# Pairing a minibinder with a β-sheet on an RHS repeat protein

The edge of a β-sheet offers backbone amides and carbonyls that need hydrogen-bond partners, while its face mixes greasy side chains with charged ones. A binder has to satisfy both at once. Here the sheet belongs to an RHS repeat domain-containing protein from Gammaproteobacteria, and the binder is a 63-residue miniprotein with one strand and three helices.

Target sequence: AFGRIVAVDYQVHRAKGPEPFEWVTEQTVVAYAYDDLGRLVSATNAVGESEVYRYDDQHVILERQLAGGASFFWAWERAGKAARCIRHWASFSQMDTQYAWDDNGRVTVHNAD

Starting binder: SPIRLKIRDSGGDSEYVKIMKEITEIINKIGERDEDKAKELIEELKTLTASEWAEFLEELKKL

Folding the sequences together gives this model.
């Protein structure tokens, strides 16, 4: 099983290190940050460009902000104990998908992009 | 000299990072046979944002 990733490092084997075998971190290529509830809130690359994630109190994703500030958004409705997506759209394009759910859980998709 | 990508983790499991785990595994496997190619791929990876990783992974699978 995989754990929660906090970073990925680019490592090189040190040819002249004081130990017979030594991996040295040359650069961190991605860093992840998490909130107090253990949910991923950002992923940052080696040049400082980040994507940021925002959630509601029910732990469903509300926003994925891309490097540069444009975002994807989600809206949800409850169906019992579960959430089901009713709209997924972007702040930067005509992408805007709406989902209508009936009482039997069947979905109709209306795509404006 | 030998190179690799090393994942630092703290336990648990997260779907949001699965793509990066796959990228790491493929690049490390390539590096077992072709260190120069692995270095090229790591240099490319350094400047990709998370939104670009899925496409990068699909290109890696073709190698």
């Amino acid at each position: 099983a995989f754990g929660r990733i906090v970073a990925v490092d680019y490592q090189v084997h040190r040819a002249k290190g004081p130990e017979p075998f030594e991996w040295v971190t040359e650069q961190t290529v991605v860093a992840y940050a998490y909130d107090d509830l253990g949910r991923l809130v950002s992923a940052t690359n080696a040049v400082g460009e980040s994507e940021v994630y925002r959630y509601d109190d029910q732990h469903v994703i509300l926003e994925r902000q891309l490097a540069g500030g444009a975002s994807f958004f989600w809206a949800w409705e409850r169906a019992g104990k579960a959430a089901r997506c009713i709209r997924h759209w972007a702040s930067f394009s005509q992408m805007d998908t709406q989902y209508a759910w009936d009482d039997n859980g069947r979905v109709t998709v209306h795509n404006a992009d | 000299s030998p190179i690799r990508l090393k994942i630092r983790d703290s336990g648990g499991d997260s779907e949001y990072v699965k793509i990066m785990k796959e990228i790491t595994e493929i690049i490390n496997k390539i590096g077992e046979r072709d260190e120069d190619k692995a270095k090229e791929l790591i240099e490319e990876l350094k400047t990709l944002t998370a939104s670009e990783w899925a496409e990068f992974l699909e290109e890696l699978k073709k190698l």

The binder's strand runs along target residues V6 to H13, the following loop passes target G3 and R4, and the helices lie across the sheet. Every structure and outcome here comes from computer prediction, with nothing measured at the bench. Each round edits the running best and is compared with it. Residues belong to the binder unless marked as the target's.

## Round 1: L5N and D13N

L5, in the strand, rests against target V8 and Y10, while loop residue D13 only grazes target G3. Predicted affinity falls, and the variant has no reliable pose. Putting a polar amide on a hydrophobic patch is a plausible cause, though D13N may contribute. The starting design stays.

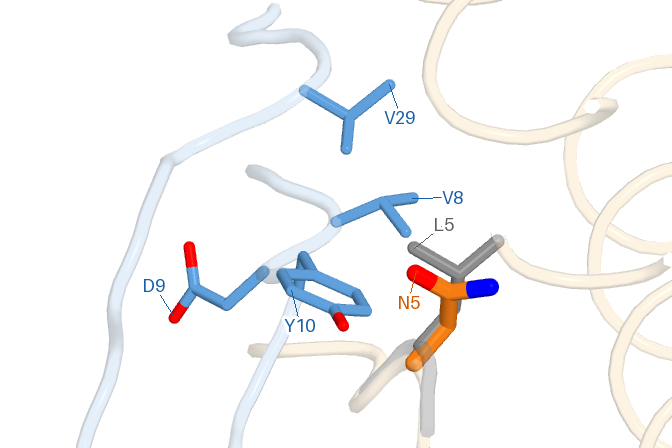
L5N near target V8, D9, Y10 and V29, with the old side chain gray, the new one orange and target residues blue. These views use one predicted model apiece and draw its polar contacts as dashes; the description keeps to bonds found in a majority of the models.

## Round 2: P2F and K21L

P2 lies against target H13 and shares a backbone hydrogen bond with it. K21, in the first helix, touches target I5. Predicted affinity holds steady. Both replacements keep those contacts, so extra hydrophobic surface seems to add little here, and neither is kept.

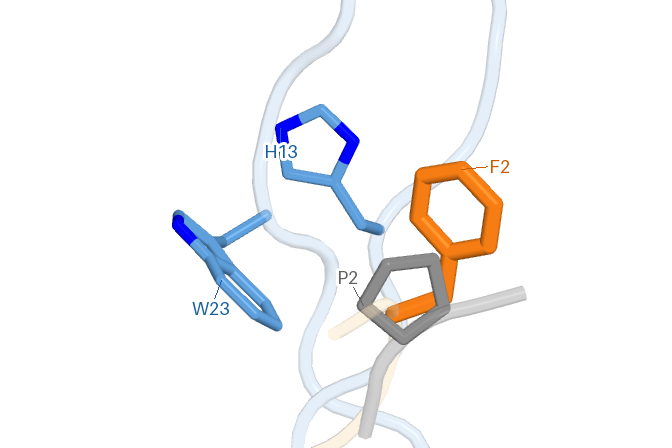
P2F beside target H13 and W23.

## Round 3: R4Q and G12D

Strand residue R4 pairs with the backbone of target Q11, makes a further hydrogen bond to it and lies against target W23. In the loop, G12 bonds to the backbone of target G3 and R4. The edits are predicted to weaken binding and are dropped. No dependable pose emerges. Glutamine may be a poorer partner for the tryptophan ring, or aspartate may disturb a turn that needs glycine.

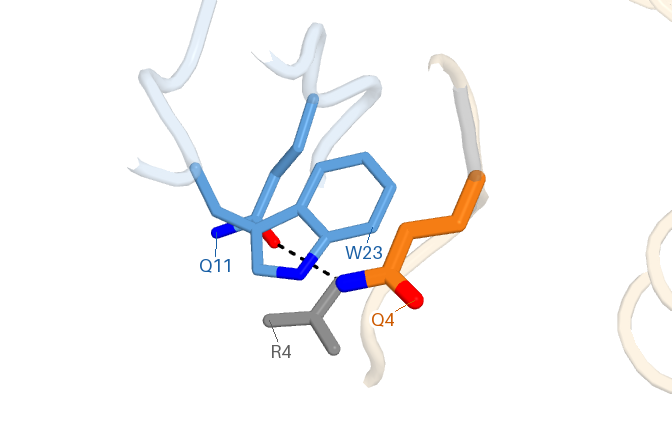
R4Q beside target Q11 and W23.

## Round 4: S10G and E55A

Loop residue S10 makes a backbone hydrogen bond with target R4, while E55, in the third helix, has no consistent target contact. The result is a large predicted gain, and this becomes the running best.

G10 only brushes target R4, G11 also loses its backbone bond to that residue, and A55 stays clear of the target. These contacts do not explain the gain. Glycine might relieve loop strain, or alanine might stabilize the helix.

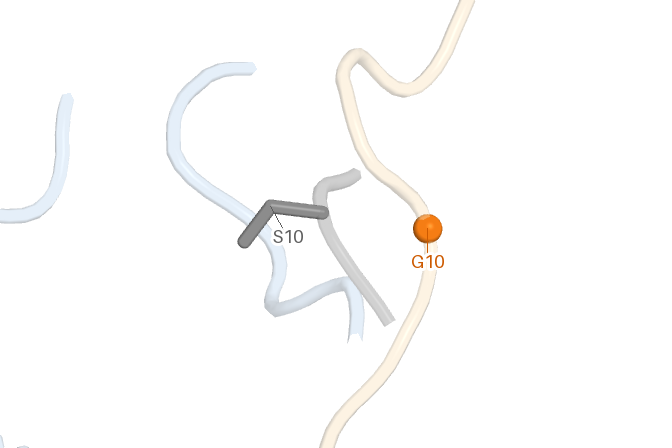
S10G, with the old binder laid onto the new pose and no target residue close enough to draw.

## Round 5: P2R and K6Q

P2 sits against target H13. Strand residue K6 pairs with the backbone of target D9 and leans on target Q11. Predicted binding is essentially unchanged, so the running best stays. R2 additionally reaches target W23, and Q6 reproduces the lysine's contacts, suggesting that position 6 can manage without a charge.

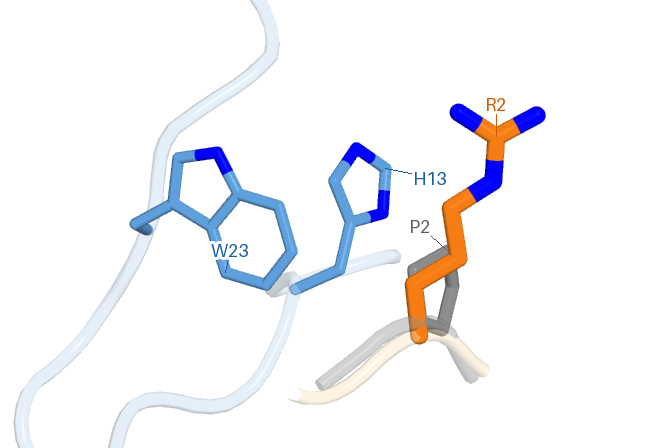
P2R with target H13 and W23.

## Round 6: K6R and D9G

K6 still meets target D9 and Q11, and the binder's own D9, in the loop, now bonds to the backbone of target I5. Predicted affinity rises, and both edits are carried forward.

R6 keeps the lysine's contacts, while G9 only skims target R4, I5 and V6. With no new bond to explain the gain, added loop freedom is one possibility, but neither edit can be credited alone.

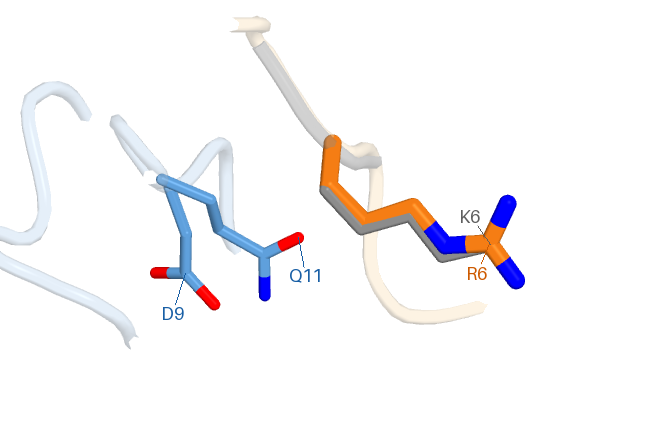
K6R next to target D9 and Q11.

## Round 7: R6A and L45H

R6 contacts target D9 and Q11, and L45, in the second helix, lightly touches target V29. The predicted effect is negative, and the edits are discarded.

A6 retains the backbone pairing and the contact with target Q11, but H45 has no lasting target contact. Farther away, G11 and Y16 lose hydrogen bonds while T47 gains one. Histidine may unsettle helix packing, or alanine may support the strand less well than longer residues do.

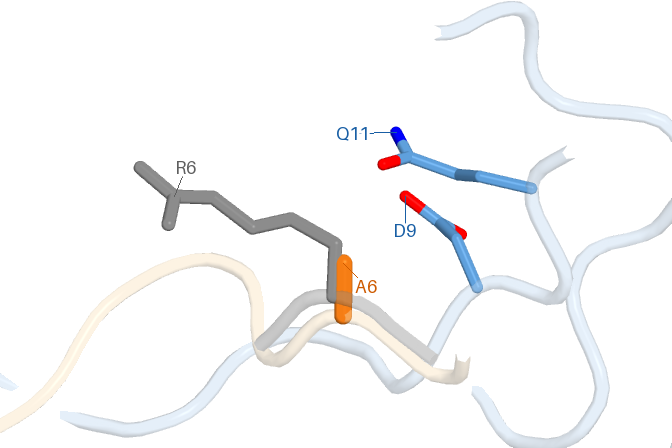
R6A next to target D9 and Q11.

## Round 8: P2N and W53T

P2 touches target H13, and W53, in the third helix, covers target V30 and Y32. Predicted affinity hardly moves, and the running best stands. N2 keeps only the backbone bond, and T53 loses steady contact with the target. The tryptophan's packing appears dispensable in this pairing, despite its size.

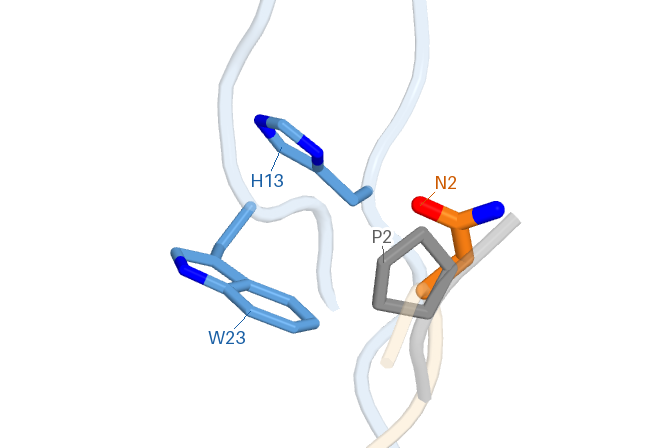
P2N near target H13 and W23.

## Round 9: L45R and A50R

L45 grazes target V29, while A50, in the third helix, sits against target E51. A large predicted loss follows, and neither edit survives.

R45 makes no steady contact. R50 only brushes target Y53, forming no salt bridge with the glutamate, and R8 and Y16 lose hydrogen bonds. Long, charged side chains may fit poorly here and shift the binder.

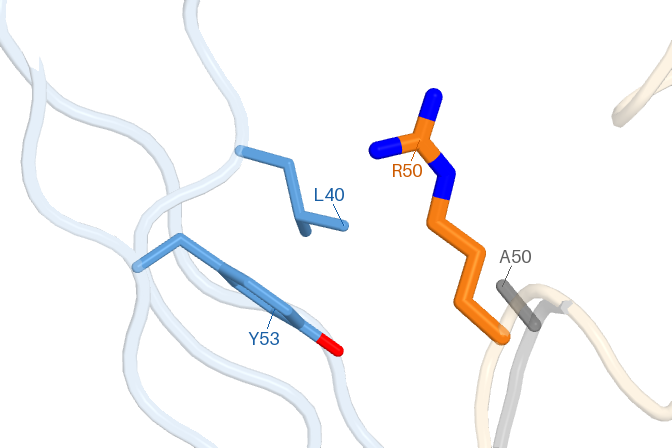
A50R near target L40 and Y53, with the old binder laid onto the new pose.

## Round 10: G9R and L45F

G9 skims target R4, I5 and V6, and L45 is just within reach of target V29. The pair is computed to be strongly unfavorable and is dropped, with no trustworthy pose to inspect.

Arginine could crowd the loop or repel target R4. However, histidine, arginine and phenylalanine at position 45 all accompany predicted losses, hinting that leucine supports the binder's own fold, although it is never changed alone.

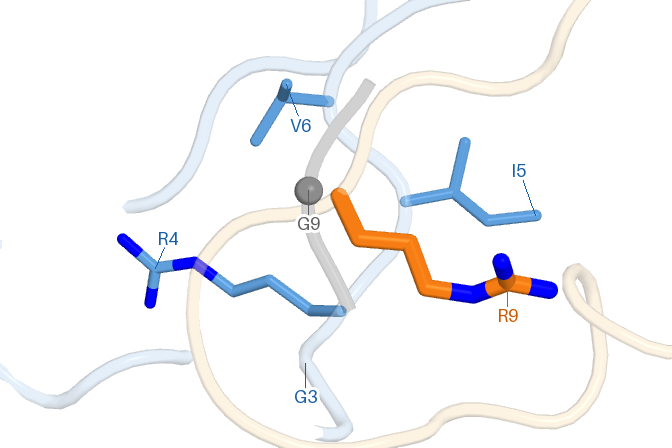
G9R beside target G3, R4, I5 and V6.

## Round 11: R8A and M20K

Strand residue R8 pairs with the backbone of target V6 and A7, forms a salt bridge with target D9 and hydrogen-bonds to target T28. M20, in the first helix, rests on target V8 and V30. Predicted affinity falls sharply, and the running best is retained.

The variant cannot be placed with confidence. Alanine cannot make arginine's side-chain bonds, and lysine brings a charge to a patch of valines. Either could account for the loss.

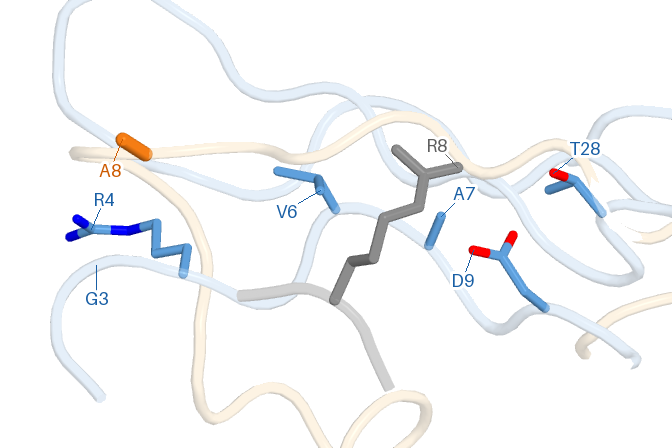
R8A near target V6, A7, D9 and T28, with the variant laid onto the earlier design's pose.

## Round 12: G11Y and S14N

In the loop, G11 bonds to the backbone of target G3, and S14 makes glancing contact with target L40. These edits are predicted to strengthen binding, and both join the running best.

Y11 keeps the bond to target G3, adds a backbone bond to target I5 and lies against target G3 and R4. N14 settles onto target L40. A closer-fitting loop probably helps, though the two contributions cannot be separated.

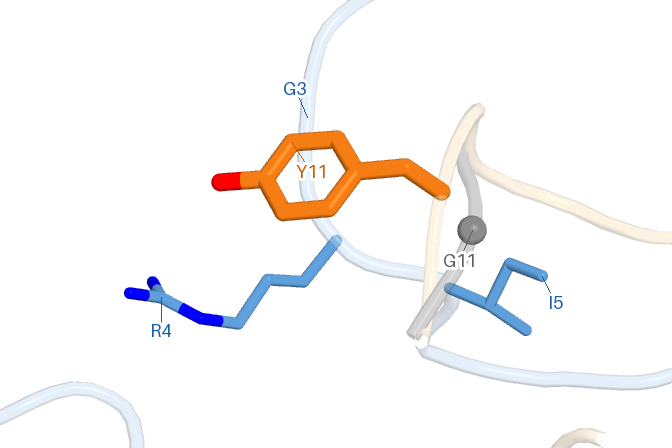
G11Y with target G3, R4 and I5.

## Round 13: Y16Q and L48A

Y16, in the first helix, touches target L40 and Y53, hydrogen-bonds to target R64 and bonds through its backbone to target Y32. Loop residue L48 makes a backbone bond to target N45. The predicted effect is neutral, so neither edit is adopted. Q16 loses the tyrosine's side-chain contacts, but both backbone bonds persist, and new packing by T49 and W53 may compensate.

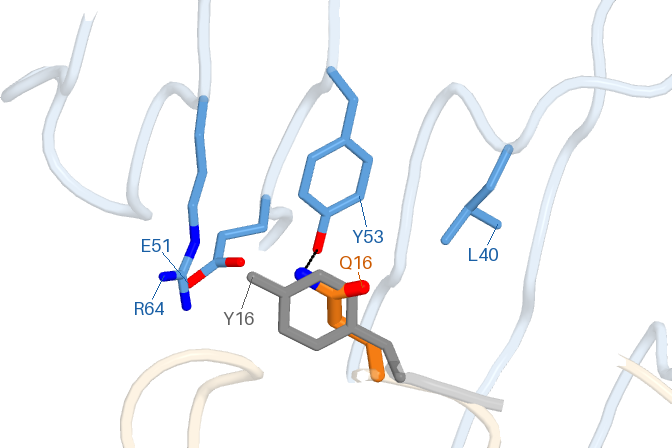
Y16Q among target L40, E51, Y53 and R64.

## Round 14: P2N and K29R

P2 again meets target H13, while K29, in the first helix, has no regular target contact. There is no real change in predicted affinity, and the running best stays. N2 adds a hydrogen bond to target H13, and R29 remains away from the interface. Position 2 seems to work through its backbone bond, which every variant preserves.

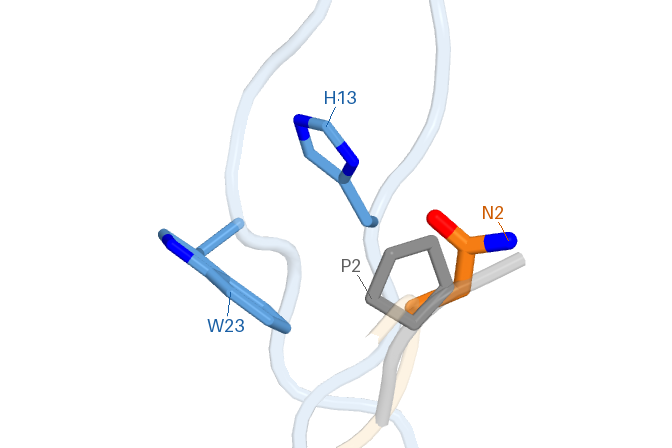
P2N alongside target H13 and W23.

## Round 15: R4K and K39R

R4 engages target Q11 and W23, and K39, in the second helix, just reaches target Y10. Predicted binding stays level, and the edits are left behind.

K4 loses the extra hydrogen bond to target Q11 but keeps the backbone pairing and packing, while R39 remains peripheral. Together with round 3, this suggests that a long, positive side chain beside target W23 may matter more than that bond.

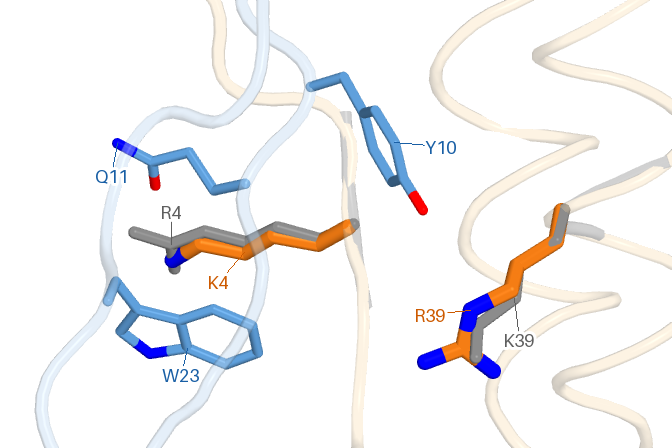
R4K and K39R with target Y10, Q11 and W23.

## Round 16: V17I and S51A

V17, in the first helix, nestles against target I5 and Y32. S51, in the third, hydrogen-bonds to target E51 through both backbone and side chain. The outcome is a predicted loss, and the edits are rejected.

I17 keeps the same partners, A51 retains only the backbone bond, and Y11 loses contact with target R4 and I5. The missing hydroxyl may be responsible, or the larger isoleucine may displace the loop.

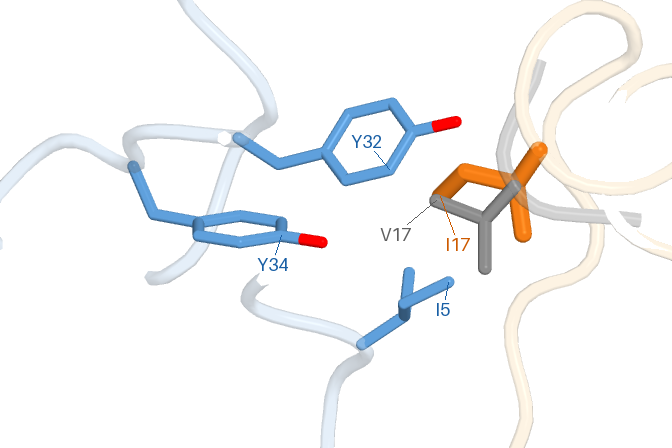
V17I against target I5, Y32 and Y34.

## What the target wants from a binder

The best design overall carries K6R, D9G, S10G, G11Y, S14N and E55A. Its interface is predicted with confidence, and its computed binding is far better than the starting design's.

Final binder: SPIRLRIRGGYGDNEYVKIMKEITEIINKIGERDEDKAKELIEELKTLTASEWAAFLEELKKL

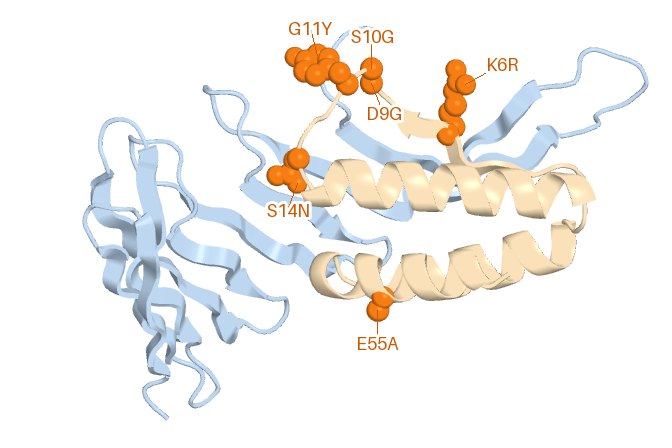
The whole final complex, with the target pale blue, the binder pale orange and side chains that differ from the start as orange spheres.

Because the edits come in pairs, preferences at single positions are inferences. The predictions favor a strand paired along target V6 to H13, with arginine or lysine at position 4 beside target W23, a long side chain at 6, and R8 reaching target D9 and T28. They favor hydrophobic L5, V17 and M20 over target I5, V8, Y10, V30 and Y32.

In the loop, the preferred combination is glycine at 9, 10 and 12, with Y11 against target G3 and R4 and N14 on target L40. Small A50 and hydroxyl-bearing S51 suit target E51, and L45 is worth keeping despite its slight contact. Position 2 is permissive, and the aromatics at 16 and 53 appear replaceable.

The predictions argue against polar or charged residues on the hydrophobic patch, against stripping the side-chain bonds from 8 or 51, and against bulky, charged residues at 9, 45 or 50.